# Designing a nanobody against a Sphingomicrobium polyhydroxyalkanoic acid system protein

The surface this nanobody covers is made mostly of beta strands, where a tryptophan, a leucine and a threonine lie among charged arginines and aspartates. It belongs to a polyhydroxyalkanoic acid system family protein from Sphingomicrobium. All structures and binding outcomes here are computed rather than measured.

Target sequence: MTTPLEVELPHRLGKAEARARIAGNTHRLADAIPGAMAEVHEAWDGDWLTLTVGAMGQEVRALIEVEEALVKCRIDLPGVLGMFRAAIERAMKTHGEDLLLEDRSLD

Starting nanobody: QVQLQESGGGLVQPGGSLRLSCAASGLTFSIYRMSWYRQAPGKERELVATTFLNFGVIQYADSVKGRFTISRDNAKNTVSLQMNSLKPEDTAVYYCNLREVIRGYYYDYWGQGTQVTVSS

Predicted complex (target, then binder):
Amino acid sequence: MTTPLEVELPHRLGKAEARARIAGNTHRLADAIPGAMAEVHEAWDGDWLTLTVGAMGQEVRALIEVEEALVKCRIDLPGVLGMFRAAIERAMKTHGEDLLLEDRSLD
Amino acid sequence: QVQLQESGGGLVQPGGSLRLSCAASGLTFSIYRMSWYRQAPGKERELVATTFLNFGVIQYADSVKGRFTISRDNAKNTVSLQMNSLKPEDTAVYYCNLREVIRGYYYDYWGQGTQVTVSS
Repeated sequence: MTTPLEVELPHRLGKAEARARIAGNTHRLADAIPGAMAEVHEAWDGDWLTLTVGAMGQEVRALIEVEEALVKCRIDLPGVLGMFRAAIERAMKTHGEDLLLEDRSLD
Repeated sequence: QVQLQESGGGLVQPGGSLRLSCAASGLTFSIYRMSWYRQAPGKERELVATTFLNFGVIQYADSVKGRFTISRDNAKNTVSLQMNSLKPEDTAVYYCNLREVIRGYYYDYWGQGTQVTVSS
């Protein structure tokens, strides 16, 4: 049993704006996963977003929780993708931080 | 086909404890949320506690925090609700819910309910 990859992304957008930015950009989050297919399946469940994407013949599952000042991402990586865990974590932080930048919305 | 089996309800005195269990069968490789809901007479069904089987994320209703504990046994696809320090206002039919998320949609499965009565 593999512990899910966890990434936390602080923000100052508030829940509604953070949710909107994530909903419009799930493909960018999927790009962090090597071999990810373009089609991302997503469903909102309150403030939780579930994501499923195929990669390297396996299925990657993620749970994203949106809070007023924090987004919590948990990614269940299948065994073959476990070797890329650190790279995926770095890419998720980079993409997530860019996505949640509030300074640009104030210009 | 998904099947849910609930157990553990009953009658207890205020301050007592009960443990509810919900066993799921027929699961596939998907994302699943298992939850306990309750419905008192004349009231709407309300969420009590929830967890995702894949991720272990847990959330409780404010009215039960500190008194109720949800736990899971992934090997048996079973979720339990330990209910301590029970109060008369906890009296309700408790339902197990399983939400399956498939390709951008979700489907809810419900148990038949188990009665919890907290009374002197």

Numbering runs sequentially along each chain, without an antibody scheme. At the start, the binder's CDR1 loop reaches target Asp45, Thr50 and Arg61, CDR2 covers the area around target Trp48 and Leu63, and CDR3 meets target His41, Asp45 and Thr50. Every substitution is in the binder, and each mutant is compared with the incumbent, the best design so far.

1. What does Phe52 to Leu do to affinity for the target? Prediction: it lowers it sharply. In CDR2, Phe52 rests against target Trp48, Thr50 and Leu63, whereas the mutant has no reliable placement on the target. Leucine is also hydrophobic, so the ring's size or flat shape probably matters.

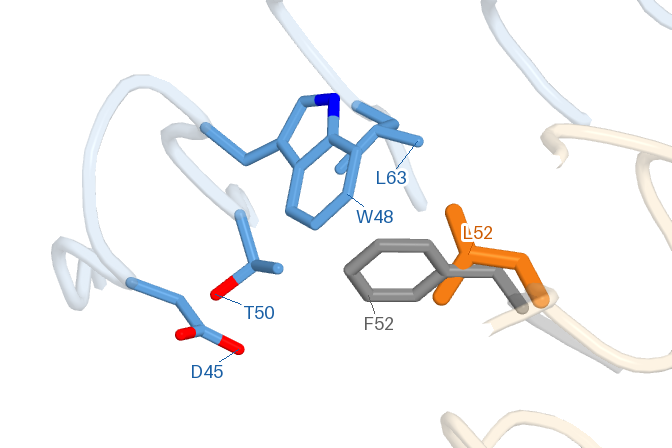
Phe52 to Leu, overlaid on the incumbent's pose, with the old side chain gray, the new one orange, and target Asp45, Trp48, Thr50 and Leu63 blue. The close-ups each come from a single predicted structure, whose polar contacts are dashed; the text counts only contacts that most of the models share.

2. With Phe29 to Tyr, Gln59 to Tyr and Arg103 to His, does binding drop? Prediction: yes, it drops. Tyr29 adds a hydrogen bond to target Arg61 and His103 stays against target His41, but Tyr59 loses target Trp48. The CDR2 backbone gains hydrogen bonds to target Arg74 and binder Ile58 meets Trp48, while binder Val57 loses its packing. The new bonds may not repay that loss.

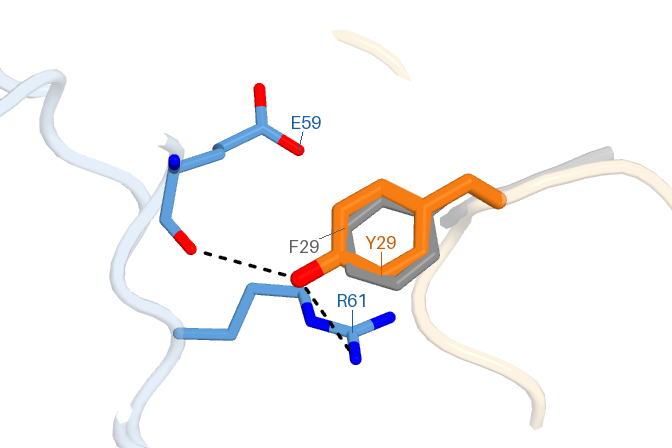
Phe29 to Tyr, with target Glu59 and Arg61.

3. Do Ser30 to Arg, Ile31 to Phe and Phe55 to Pro make a better, worse or equivalent binder? Prediction: a far worse binder. No dependable complex emerges. In the incumbent, Ser30 grazes target Arg61, Ile31 lies against target Thr50 and Arg61, and Phe55 spans target Pro4, Arg61, Ala62, Leu63, Arg74 and Asp76. Proline is unlikely to cover that patch, though any of the substitutions could contribute.

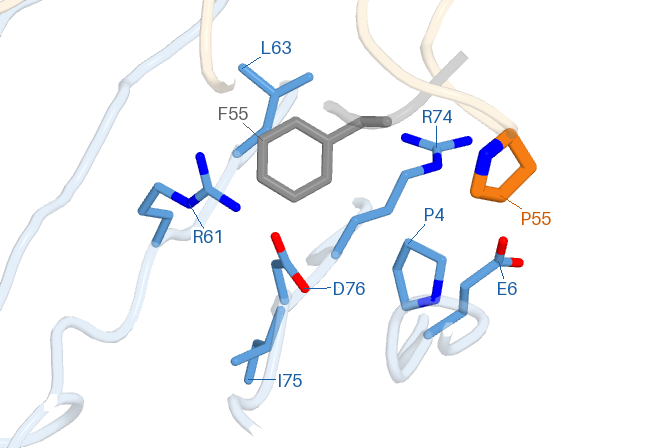
Phe55 to Pro, overlaid on the incumbent's pose near target Pro4, Arg61, Leu63 and Arg74.

4. Would ordering Ile31 to Asn, Phe55 to Trp and Tyr105 to Asp give a better binder? Prediction: no, a much worse one. Its position on the target is uncertain. Asparagine makes a packing residue polar, and tryptophan may be too bulky for the Phe55 site. Binder Tyr105 has no stable contact to lose, but the effects cannot be separated.

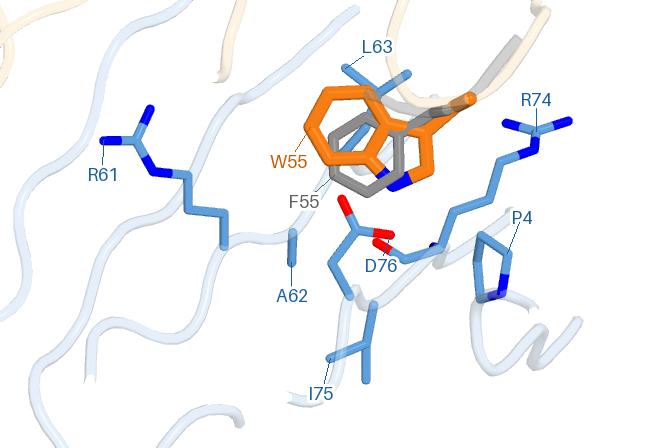
Phe55 to Trp, with target Pro4, Arg61, Leu63 and Arg74.

5. What does Gly104 to Pro do to affinity? Prediction: it lowers it greatly. This CDR3 glycine only brushes target His41, Glu42 and Ala43, yet the mutant finds no convincing fit. Proline restricts the backbone, so the loop may need a shape that glycine allows.

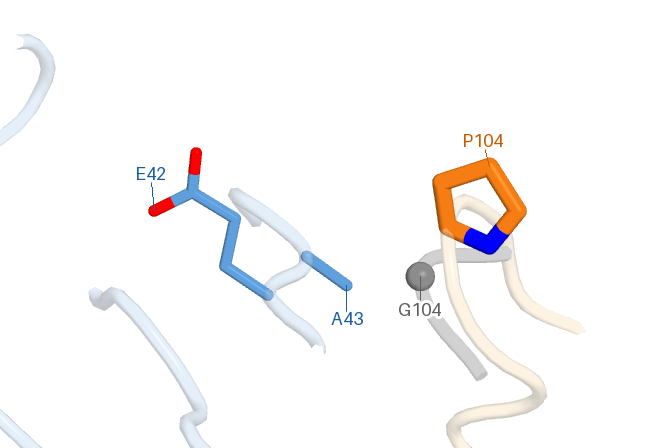
Gly104 to Pro, with target Glu42 and Ala43.

6. With Arg33 to Gly, Phe52 to Gln and Tyr106 to Lys, does binding drop? Prediction: yes, steeply. The mutant cannot be placed reliably. It gives up the Arg33 salt bridge to target Asp45, the Phe52 ring against target Trp48, and a faint contact from Tyr106 to target Trp44. The first two losses are the likelier causes.

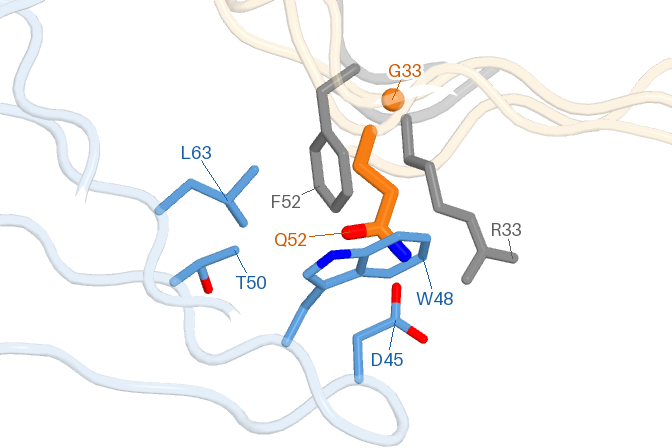
Phe52 to Gln and Arg33 to Gly, overlaid on the incumbent's pose near target Asp45, Trp48, Thr50 and Leu63.

7. Is the Val101 to Tyr mutant better, worse or equivalent? Prediction: a better binder. In CDR3, valine touches only target Thr50. Tyrosine keeps that contact and also lies against target Asp45 and hydrogen bonds to it. Its reach and polar tip probably outweigh the lost contact between the binder's own Thr50 and target Trp48. This mutant becomes the incumbent.

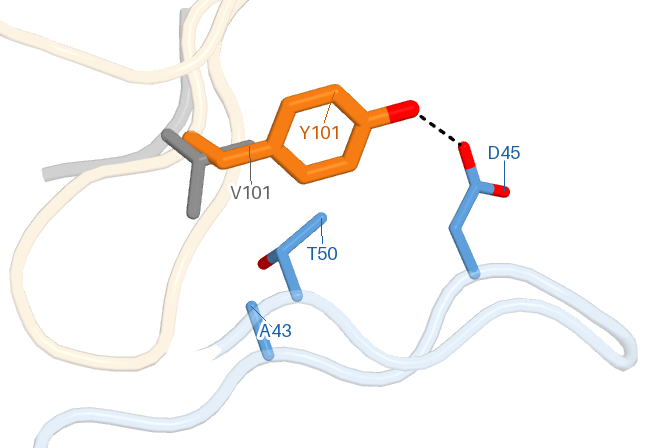
Val101 to Tyr, with target Ala43, Asp45 and Thr50.

8. Would Asn54 to Asp, Tyr105 to Glu and Tyr106 to Leu improve on the incumbent? Prediction: yes, a better binder. Asn54 merely skims the target, whereas Asp54 packs against target Arg61 and forms a salt bridge with it, despite the like charge of target Asp76 nearby. Leu106 keeps a contact with target Asp45 and adds target Ala43, which position 105 only grazes before and after. The salt bridge is a plausible contributor, but it is not tested alone. All three substitutions carry forward.

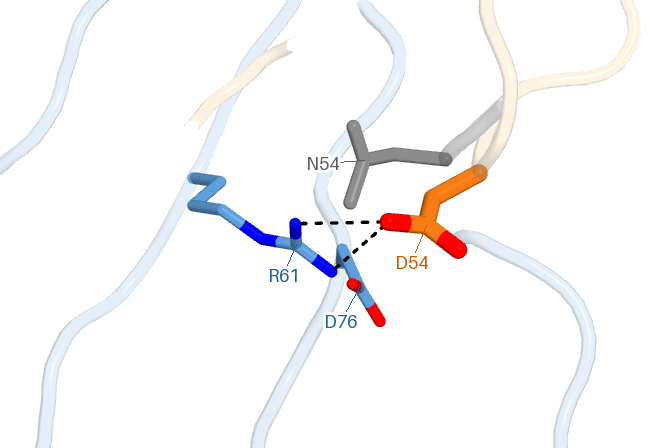
Asn54 to Asp, with target Arg61 and Asp76.

9. What do Ile31 to Leu and Phe55 to Val do to affinity? Prediction: they lower it sharply. In the incumbent, Ile31 meets target Thr50, Thr52 and Arg61, and the broad patch under Phe55 now includes target Ile75. The mutant has no trustworthy bound arrangement. Both replacements are hydrophobic, which suggests that shape and size matter at one or both sites.

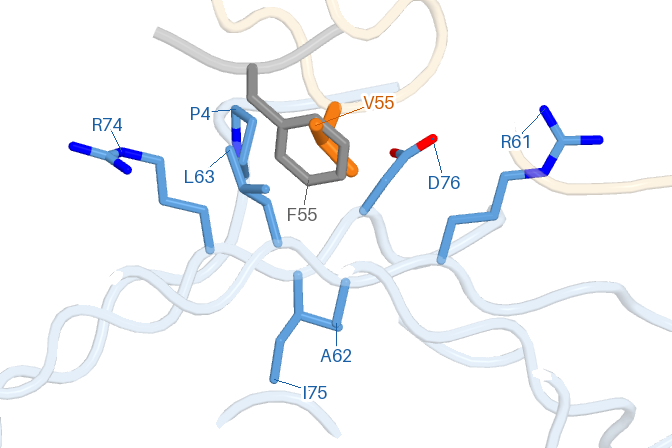
Phe55 to Val, with target Pro4, Arg61, Leu63 and Ile75.

10. With Gly56 to Asp and Ile102 to Leu, does binding drop? Prediction: no, it climbs. Neither old residue holds a steady contact, nor does Leu102 in CDR3, while Asp56 in CDR2 just reaches target Arg74. Charge attraction may help, but the contacts do not really explain the gain. Both substitutions join the incumbent.

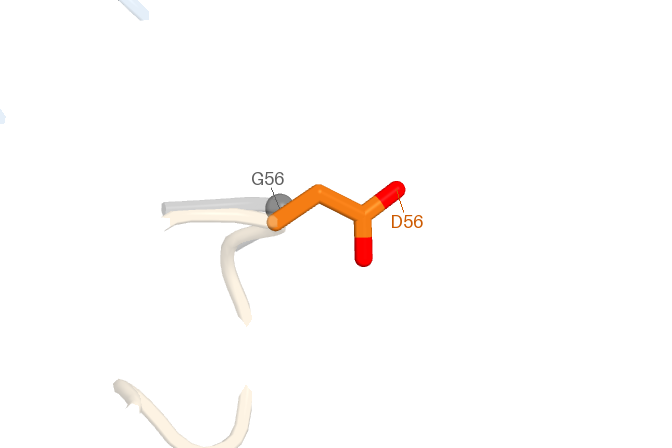
Gly56 to Asp, with no target residue near enough to draw.

11. Do Ile31 to Trp and Tyr101 to Arg make a better, worse or equivalent binder? Prediction: a far worse binder. There is no credible docking to inspect. Tryptophan may crowd the Ile31 site by target Thr50, Thr52 and Arg61. Arginine could in principle pair with target Asp45, but may not reproduce the packing of the tyrosine ring.

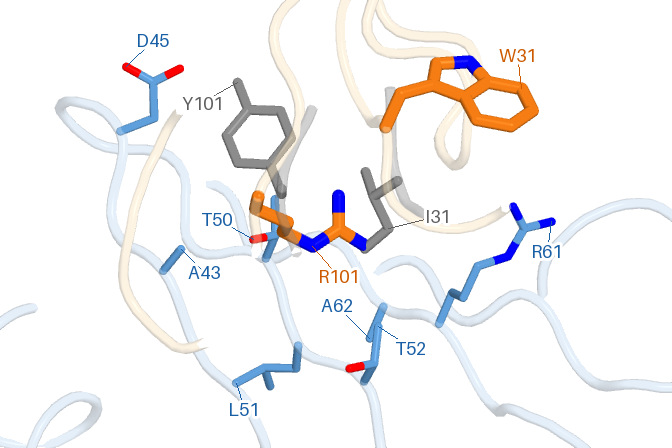
Ile31 to Trp and Tyr101 to Arg, overlaid on the incumbent's pose near target Asp45, Thr50, Thr52 and Arg61.

12. Would ordering Val57 to Asn, Gln59 to Met and Tyr101 to His give a better binder? Prediction: no, a much worse one. Asn57 keeps target Leu63 but trades packing against target Trp48 and Arg74 for a hydrogen bond to target Glu65. Met59 retains Trp48, and His101 hydrogen bonds to target Asp45 and Thr50. Elsewhere, binder Thr50 regains Trp48, while Ile31 loses target Thr52 and Arg103 loses target His41. Polar groups must shed water to pair up, so the added bonds may be worth less than the lost packing.

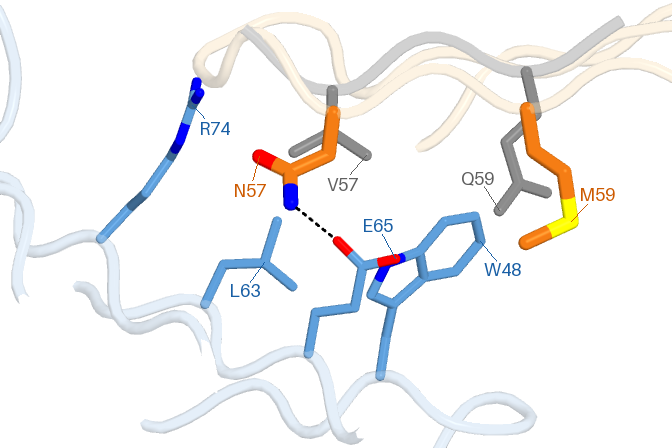
Val57 to Asn and Gln59 to Met, with target Trp48, Leu63, Glu65 and Arg74.

13. What do Phe52 to Leu, Gln59 to Tyr and Leu106 to Ile do to affinity? Prediction: they lower it greatly. The incumbent's Phe52 and Gln59 both touch target Trp48, and Leu106 touches target Asp45. The mutant has no clear binding position. Phe52 to Leu is damaging alone in mutant 1 and may be enough to explain this.

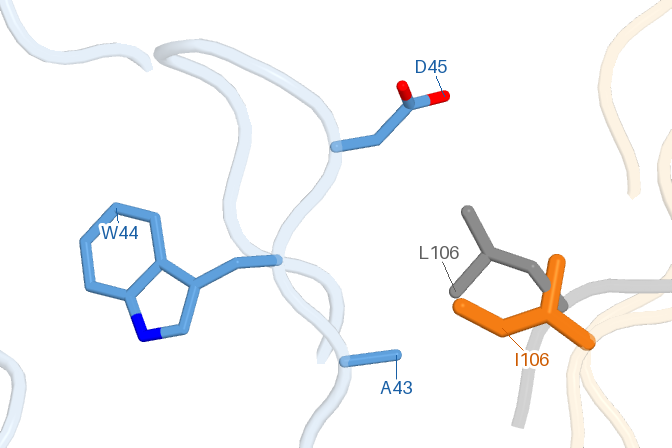
Leu106 to Ile, overlaid on the incumbent's pose near target Ala43, Trp44 and Asp45.

14. With Tyr32 to Asp, does binding drop? Prediction: yes, by a wide margin. Neither residue at this CDR1 position makes a lasting target contact, yet binder Leu106 loses target Asp45. Direct contacts explain little here. The tyrosine may support the binder's loops, or the new charge may disturb them.

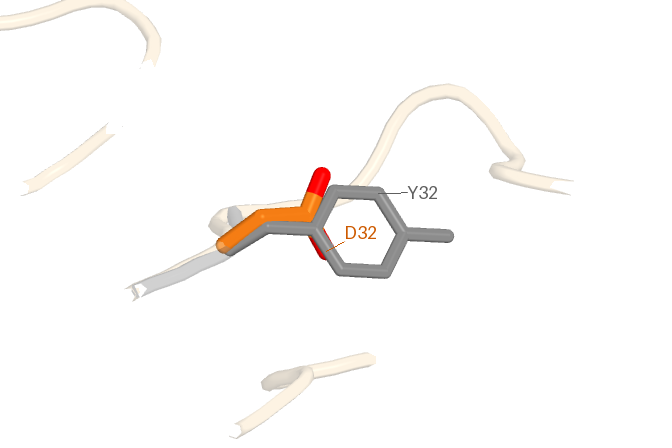
Tyr32 to Asp, with no target residue close enough to show.

15. Do Asp54 to Asn, Tyr101 to Val and Leu106 to Tyr make a better, worse or equivalent binder? Prediction: a far worse binder. Restoring these starting residues removes the groups that form a salt bridge with target Arg61 and a hydrogen bond with target Asp45, and no reliable complex remains. This fits the gains in mutants 7 and 8 without showing each residue's share.

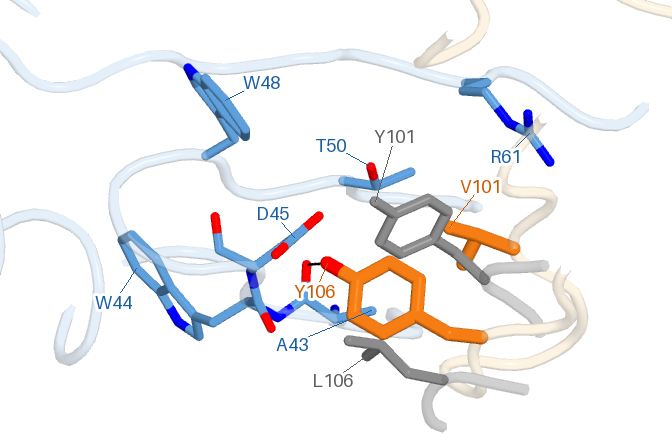
Leu106 to Tyr and Tyr101 to Val, with target Ala43, Asp45, Trp48 and Thr50.

16. Would Ser30 to Gly and Tyr32 to Asp improve on the incumbent? Prediction: no, a worse binder. Position 30 keeps its hydrogen bond to target Arg61, which uses the backbone and needs no side chain. Asp32 stays off the target, Leu106 again loses target Asp45, and Tyr101 gains target Ala43. The setback is smaller than with Asp32 alone, so glycine may partly relieve it.

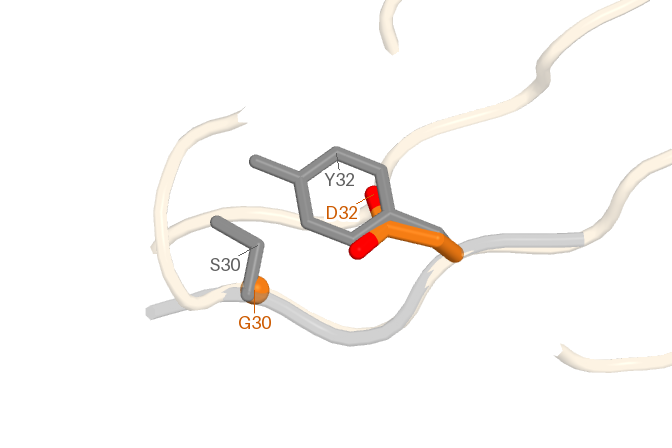
Ser30 to Gly and Tyr32 to Asp, with no target residue near enough to draw.

The best design overall is mutant 10, which carries Asn54 to Asp, Gly56 to Asp, Val101 to Tyr, Ile102 to Leu, Tyr105 to Glu and Tyr106 to Leu. It is predicted to bind far better than the start, with a confidently modelled interface.

Final nanobody: QVQLQESGGGLVQPGGSLRLSCAASGLTFSIYRMSWYRQAPGKERELVATTFLDFDVIQYADSVKGRFTISRDNAKNTVSLQMNSLKPEDTAVYYCNLREYLRGELYDYWGQGTQVTVSS

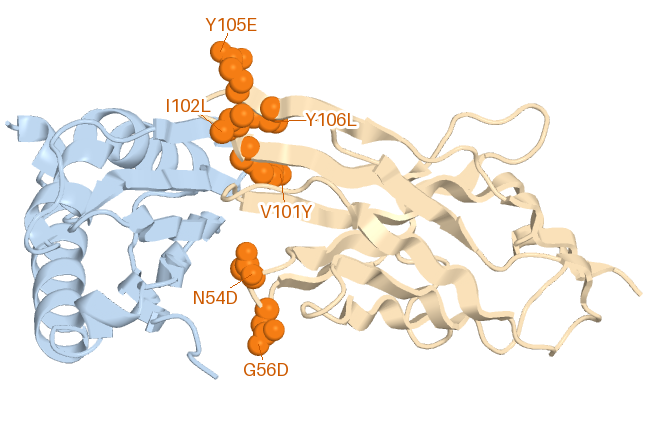
The whole final complex, with the target pale blue, the binder pale orange, and side chains that differ from the start as orange spheres.

For this target, the predictions favor closely fitted hydrophobic packing supported by complementary charges. The packing comes from binder Phe52 and Val57 against target Trp48 and Leu63, binder Gln59 beside Trp48, binder Phe55 across the patch around target Arg61 and Arg74, and binder Ile31 against target Thr50, Thr52 and Arg61. Around target Asp45, they favor salt bridges from binder Arg33 and Arg99, a hydrogen-bonding tyrosine at 101 and leucine at 106. An acidic side chain at binder position 54 appears to suit target Arg61.

The predictions disfavor leucine at binder position 52, proline at 104 and aspartate at 32, even though the last two positions have little or no target contact. They also disfavor every tested combination that alters Ile31 or Phe55, and those that give up Val57 packing while adding hydrogen bonds.